Designing a small helical binder for a barstar-like protein

An acidic protein surface poses an awkward chemical problem. Its carboxylates are comfortable in water, and a binder that covers them has to replace the interactions they give up. Our target, a barstar (barnase inhibitor) domain-containing protein from Flexivirga, offers such a surface, with an aspartate-rich helix beside a loop of aromatic, small and polar residues.

Target sequence: MTTPADLIATGSSGLHPTEDLAGARAAGAGAGWRVVELDTSAGHDKPYFLDVCRAAFDLPDWFGANWDALADSLSDVASSPGTLVLWRGAGGLEPTVRETAAEIFAERADRTGGAIGPFLVLVGGTEDAGRTMNDL

The starting design is an 81-residue minibinder: SRALEEAIAYARRLRQALAEGRPEEISPPVMEIGRILRKGGFKELYVLFNAINTRRQDGAPAEELVREVDELIRALQAAAQ

Predicted structure:
């Protein structure tokens, strides 16, 4: 029953399912959060996923296309009052890619304190969210 | 620079972990080298380092990676002068 608006209002972090990415976008924007659109529906593998992340998180062209580079680069992806990641198309990714991505996002979301702000990842589609959350 | 000297120390630890087949000792120096080079603005060294780390994650042979890390150490040392 927890809505995207409720999660944003309480400053929640972590990965949560949603069937309403449009409503989540509106709630995040209305609350002044940084909204990141992460659409992974056009491909399946690690190089594809990392390039979508490079674009979505506005990482430089010289971003290293490996998991360690993503985890490290996300330490600088922060905003006050928070960062909202709207993840569409997670279910089409290779299972190991989805699983590793979810672990990295969960680890980033566990970082708290200071000016870093919450890191909230909303996974679109109940079935895609179930697969992604089970990989944690 | 002090940042580059620190990165050299971590690169030597990475080299040793690869050469001795100690996978549990790889991740800490990898993360620190990446952090130092990215935060320090050492773009070309960061690109060189990540080319090695991408190959490592993709399963490149350890002896090839050791040679590549040795090249990285030389580049770090040259930049630190």
């Amino acid at each position: 029953m927890t809505t995207p608006a409720d999660l944003i209002a309480t400053g929640s972090s972590g990965l949560h399912p949603t069937e309403d990415l449009a409503g989540a976008r509106a709630a995040g924007a209305g609350a002044g959060w940084r909204v990141v659109e992460l659409d992974t529906s056009a491909g399946h593998d690690k190089p594809y996923f990392l390039d979508v992340c490079r674009a979505a998180f506005d990482l430089p062209d010289w971003f290293g296309a490996n998991w360690d580079a993503l985890a490290d680069s996300l330490s600088d992806v922060a905003s006050s009052p928070g960062t909202l990641v709207l993840w569409r198309g997670a279910g089409g990714l290779e299972p190991t890619v989805r699983e590793t991505a979810a672990e990295i996002f969960a680890e980033r979301a566990d970082r708290t304190g200071g000016a870093i702000g919450p890191f909230l990842v909303l996974v679109g589609g109940t079935e895609d969210a179930g697969r992604t959350m089970n990989d944690l | 620079s002090r940042a580059l000297e620190e990165a050299i120390a971590y690169a030597r630890r990475l080299r040793q972990a690869l050469a001795e087949g100690r996978p549990e000792e790889i991740s800490p120096p990898v993360m620190e080298i990446g952090r130092i080079l990215r935060k320090g603005g050492f773009k070309e060294l960061y690109v060189l380092f990540n080319a090695i780390n991408t190959r490592r994650q993709d399963g490149a042979p350890a002896e090839e990676l050791v040679r590549e890390v040795d090249e990285l150490i030389r580049a770090l040392q040259a930049a630190a002068q």

The binder meets the site mainly through its second and third helices. Facing them are the target's D68, D72 and D76, the loop from W62 to N66, and a positively charged neighbor, K46. All structures and outcomes here are computed, not measured. Each step makes substitutions in the baseline, meaning the best design so far, and is compared with it.

1. What does K to T at position 39 do to predicted affinity? It reduces it sharply. K39, on the binder's second helix, forms a salt bridge with the target's D76. Threonine is short and neutral and finds no steady partner, while the binder's R38 also loses its hydrogen bond to the target's S75. New contacts with the target's loop apparently cannot compensate.

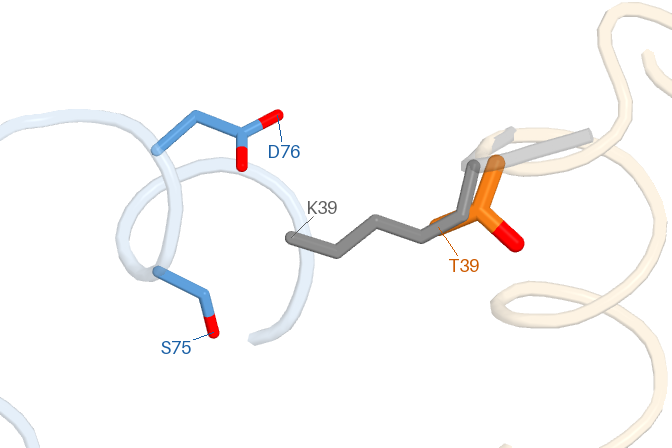
K to T at position 39 near the target's S75 and D76, with the old side chain gray, the new one orange and target residues blue. In every panel, a dashed line is a polar contact in that particular model; the description keeps to bonds found in a majority of the models.

2. Is the variant with K to F at position 43 and D to E at position 58 predicted to bind worse than the baseline? Yes, far worse. The binder's loop residue K43 rests against the target's W62, and D58, on the third helix, pairs with the target's K46. Phenylalanine might seem a natural partner for tryptophan, and glutamate keeps the charge, yet the complex can no longer be modelled confidently. Either substitution could be responsible.

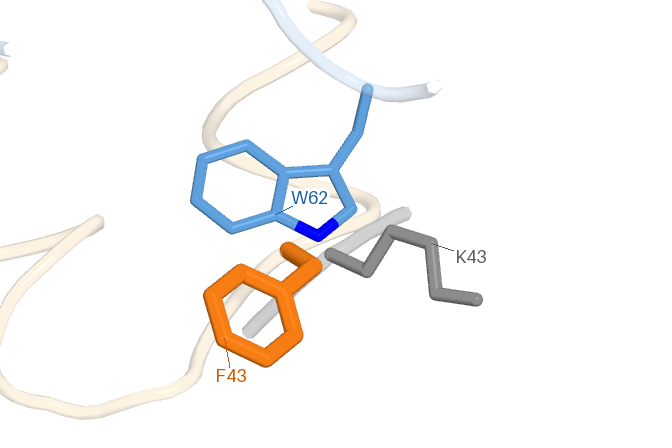
K to F at position 43, with the target's W62.

3. How does T to H at position 54 rate: better, worse or equivalent? Much worse in predicted binding. T54, on the binder's third helix, hydrogen-bonds to the target's N66. With histidine there is no reliable binding arrangement to inspect, though a ring may simply be too bulky so close to the target's loop.

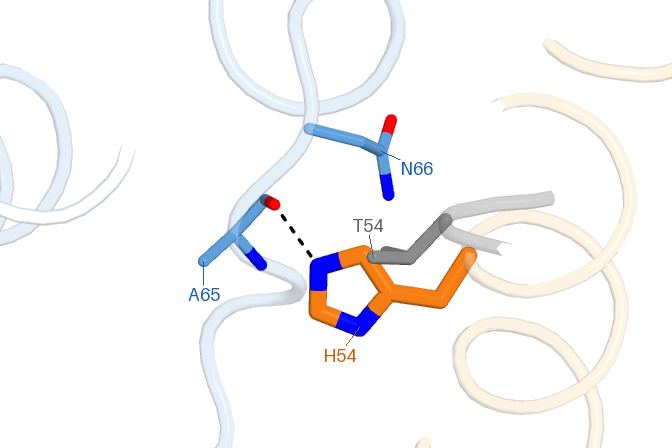
T to H at position 54, with the target's A65 and N66.

4. What happens to computed affinity with D to S at position 58 alone? It falls a long way. The salt bridge to the target's K46 disappears, and serine makes no lasting contact in its place. Even on this acidic target, the binder seems to benefit from a negative charge at the right spot.

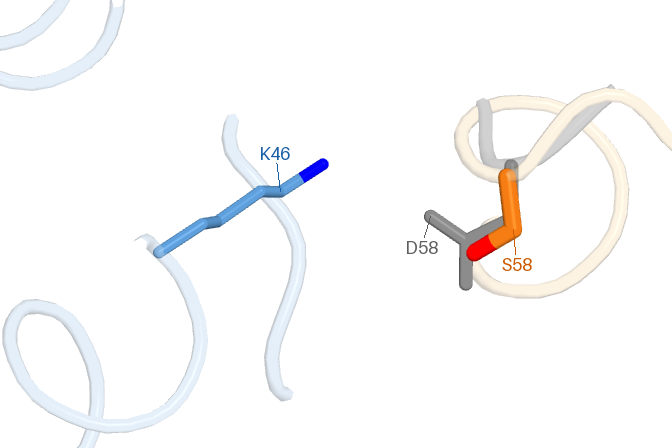
D to S at position 58, with the target's K46.

5. Does R to L at position 35 weaken predicted binding? Yes, severely. R35, on the binder's second helix, only grazes the target's D72, yet the leucine variant has no dependable docked structure. So faint a contact does not explain so large a loss.

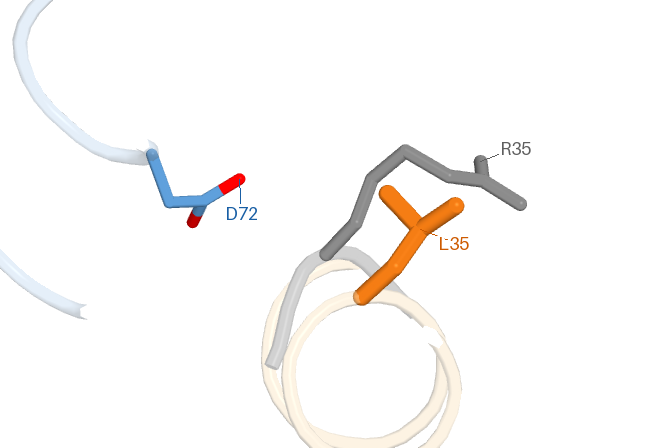
R to L at position 35, with the target's D72.

6. Is K to F at position 43, together with R to H at position 56, better, worse or equivalent? The prediction is far worse. Besides K43's contact with the target's W62, this pair alters R56, a third-helix residue that forms a salt bridge with the target's D68. Histidine is shorter and mostly uncharged, so it would be a poor stand-in. But the binder's placement becomes uncertain, and we cannot separate the two effects.

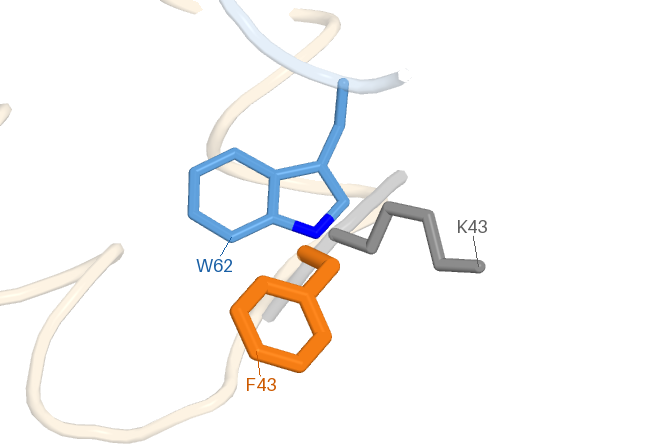
The K to F substitution at position 43, beside the target's W62.

7. What do K to E at position 43 and Y to E at position 46 do to expected affinity? They lower it greatly. The binder's K43 and its third-helix Y46 both lie against the target's W62, and the variant yields no convincing complex. Glutamates probably cover an aromatic ring poorly and bring unwelcome charge toward an acidic surface, although neither is tested alone.

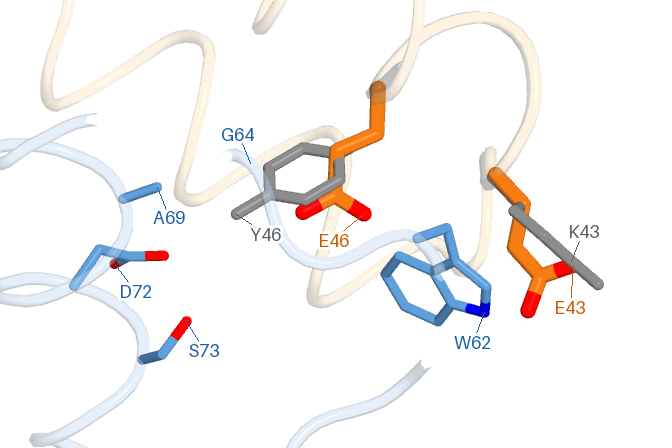
K to E at position 43 and Y to E at position 46, laid onto the earlier design's pose, with the target's W62, G64, A69, D72 and S73.

8. Is N to D at position 53 worse for modelled binding? Yes, it is worse. N53, on the binder's third helix, hydrogen-bonds to the target's N66 and D68. Aspartate has almost the same shape but loses the amide's donor group and puts a negative charge near D68, a likely source of repulsion. The binder's Q57 also stops packing against the target's W67.

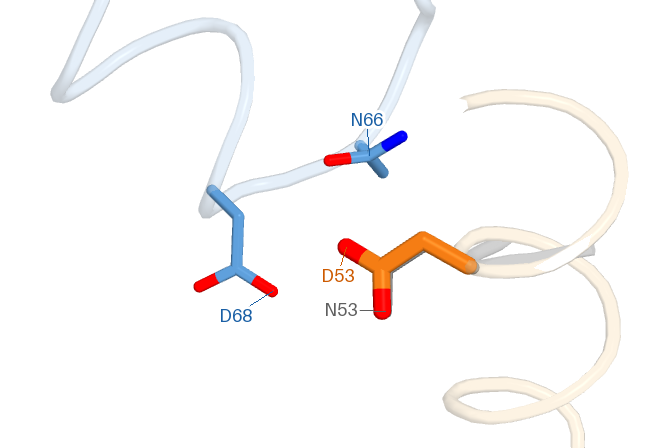
N to D at position 53, with the target's N66 and D68.

9. How do Q to R at position 16 and M to R at position 31 compare with the baseline? Predicted binding is better, and both are carried forward. Position 16, on the binder's first helix, has no steady target contact either way. On the second helix, M31 lies against the target's D68 and D72, whereas R31 only brushes D68 and E107. The binder's N53, T54 and Q57 also gain contacts with the target's loop. Extra positive charge plausibly suits this surface, but neither arginine can be credited individually.

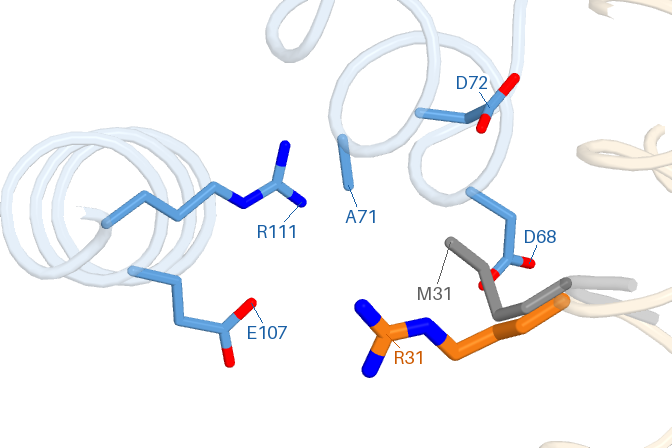
M to R at position 31, with the target's D68, A71, D72, E107 and R111.

10. What does R to Q at position 38 do to predicted affinity? It cuts it drastically. From the binder's second helix, R38 forms salt bridges with the target's D72 and D76, packs against D72, and hydrogen-bonds to its backbone and to S75. Glutamine merely skims D72, S73 and D76. Polarity alone seems insufficient without arginine's reach and charge.

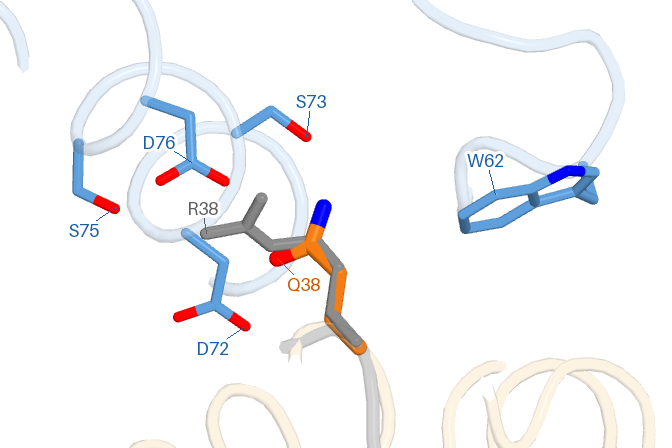
R to Q at position 38, with the target's W62, D72, S73, S75 and D76.

11. Is the variant with Q to E at position 57 expected to bind worse? No, it is better, and it becomes the baseline. On the binder's third helix, glutamine's hydrogen bond to the target's K46 gives way to a salt bridge. Glutamate still packs against N66 and W67, and it hydrogen-bonds to the backbone of W67 and D68. It too sits near D68's negative charge, but unlike the aspartate in step 8 it has a positive partner, which probably outweighs the repulsion.

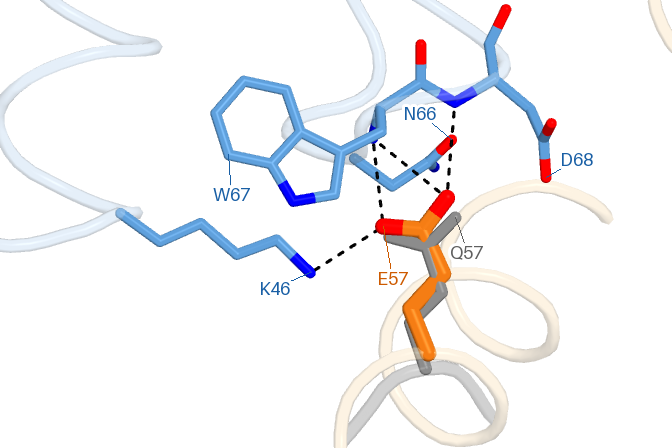
Q to E at position 57, with the target's K46, N66, W67 and D68.

12. Is K to R at position 39 better, worse or equivalent? About equivalent in predicted binding, so lysine stays. Arginine preserves the salt bridge to the target's D76 and adds a hydrogen bond to S75, with no clear benefit. Alongside step 1, this suggests that either long, positive side chain will serve.

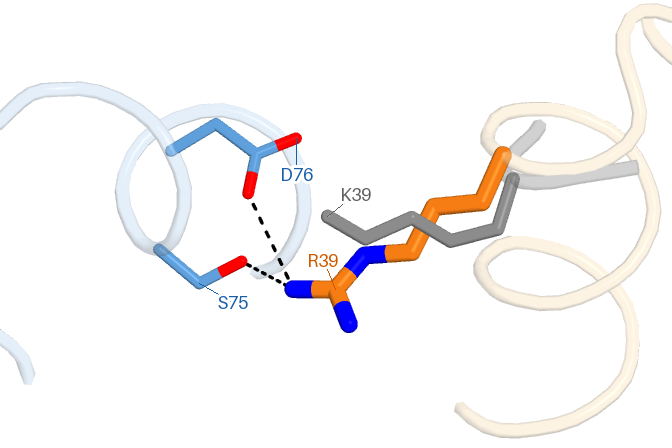
K to R at position 39, with the target's S75 and D76.

13. How do N to F at position 50 and D to S at position 58 affect computed affinity? They reduce it. N50, on the binder's third helix, touches the target's G64 and hydrogen-bonds to N66. Phenylalanine packs against D68 and A69 instead, with a backbone hydrogen bond to N66. Serine again gives up the K46 salt bridge, and the binder's T54 loses its bond to the target's A65 backbone. Given step 4, serine could account for the decline, leaving phenylalanine's effect unresolved.

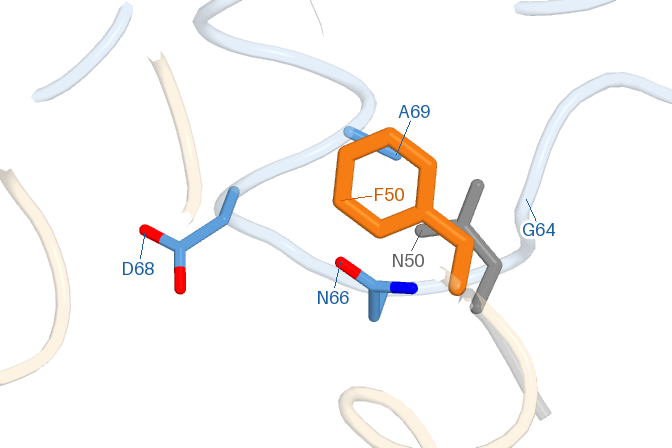
N to F at position 50, with the target's G64, N66, D68 and A69.

14. Does N to Q at position 53 make a worse predicted binder? Yes, it does. Glutamine carries the same amide one carbon farther out, but it loses the hydrogen bonds to the target's N66 and D68 and keeps only a glancing contact with N66. With step 8, this suggests that both length and donor chemistry matter here.

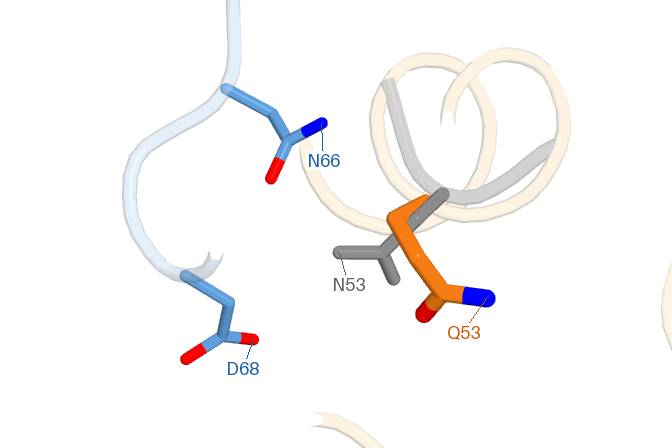
N to Q at position 53, with the target's N66 and D68.

15. Where does G to I at position 34 land: better, worse or equivalent? Modelled binding is better, and the substitution is kept. Glycine, on the binder's second helix, hardly reaches the target's D72. Isoleucine packs against D68, A69 and D72, apparently filling an empty space. The binder's Y46 also gains contact with the target's F63 and G64, including a hydrogen bond to G64's backbone, although R38 lets go of S75.

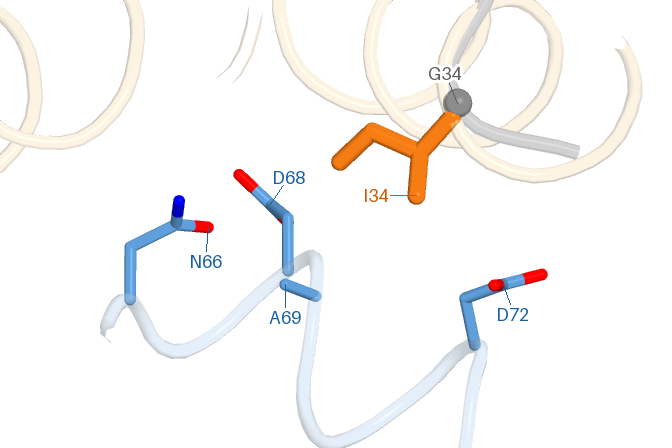
G to I at position 34, with the target's N66, D68, A69 and D72.

16. What does R to P at position 35 do to expected affinity? It leaves it about the same, and the baseline stands. Proline packs against the target's D72, while the binder's K39 loses its salt bridge to D76, so the effects may cancel. Proline often disrupts helices, and the contacts do not explain why it is tolerated here when leucine, on an earlier baseline, is not.

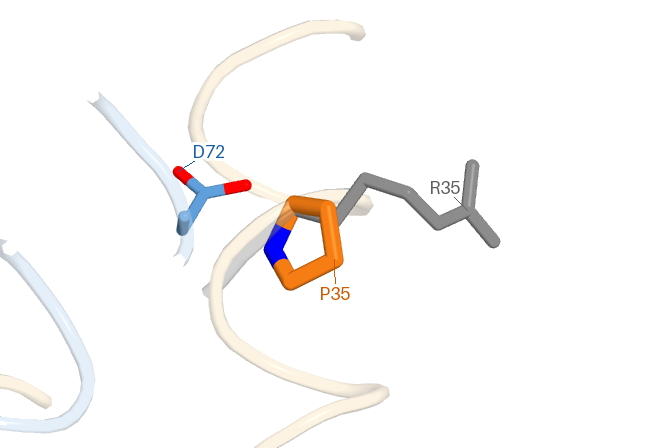
R to P at position 35, with the target's D72.

17. Is S to M at position 27 worse for predicted binding? No, it is roughly equivalent, and serine is retained. At this second-helix position, both residues make only marginal contact with the target's D68. The longer side chain evidently finds little to hold.

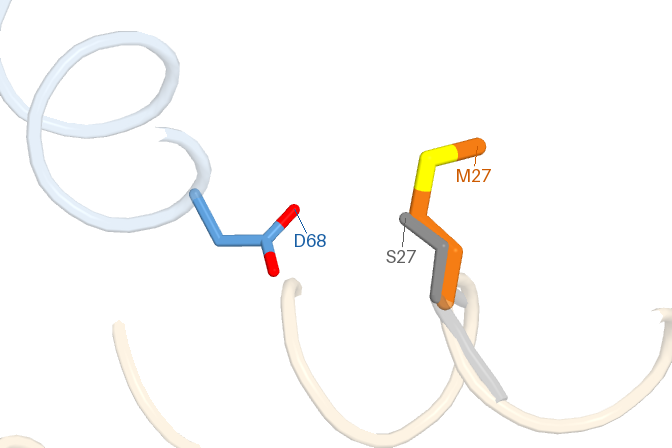
S to M at position 27, with the target's D68.

18. Are K to N at position 39 and E to H at position 57 together better, worse or equivalent? Worse, by prediction. Asparagine loses the salt bridge to the target's D76. Histidine still lies against N66 and W67 and hydrogen-bonds to D68, but gives up the K46 salt bridge and the backbone bonds. Losses at both positions probably contribute, in unknown shares.

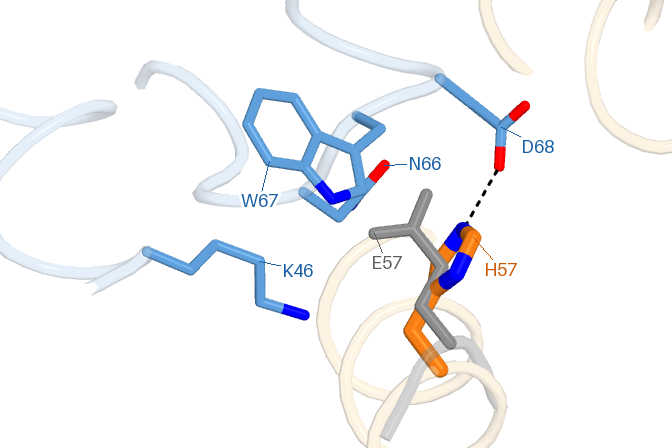
E to H at position 57, with the target's K46, N66, W67 and D68.

19. What do R to V at position 35 and Y to T at position 46 do to modelled affinity? They lower it. Valine, like arginine, scarcely touches the target's D72. Threonine keeps tyrosine's contact with W62 but loses those with F63 and G64, including the backbone hydrogen bond. That lost coverage is a plausible cause, though step 5 warns against dismissing position 35.

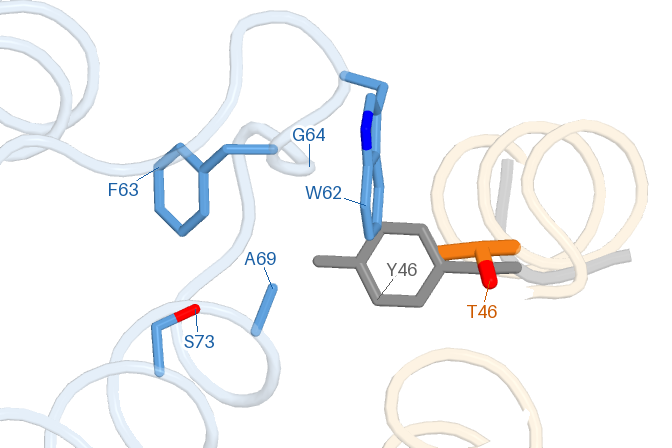
Y to T at position 46, with the target's W62, F63, G64, A69 and S73.

The best design is the one from step 15. It carries Q to R at position 16, M to R at position 31, G to I at position 34 and Q to E at position 57. Its predicted binding is far better than the starting design's, and its interface is modelled with confidence. In this model, the binder's R31 forms salt bridges with the target's D68 and E107.

Final sequence: SRALEEAIAYARRLRRALAEGRPEEISPPVREIIRILRKGGFKELYVLFNAINTRREDGAPAEELVREVDELIRALQAAAQ

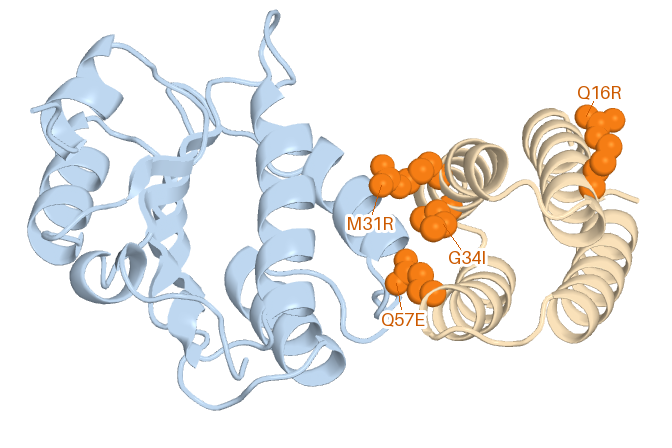
The whole final complex, with the target pale blue, the binder pale orange and the side chains that differ from the start as orange spheres.

For this target, the predictions favor matching charge locally. The binder's R38 and a lysine or arginine at 39 face the target's D72 and D76, while acidic residues at 57 and 58 meet its K46. The binder's R31 and R56 pair with the target's D68, though neither is tested alone.

Between those charges, the models favor a close fit: isoleucine at binder position 34 against the target's acidic helix, and compact, polar N53 and T54 at its N66. The best design also keeps N50 there, with K43 and Y46 against the target's W62, although the evidence for those comes from paired substitutions.

The predictions argue against short, neutral replacements at binder positions 38, 39 and 58, an acid or a longer amide at 53, histidine at 54 and leucine at 35. Added bulk is favored where it fills a gap, and added negative charge where a positive partner is within reach.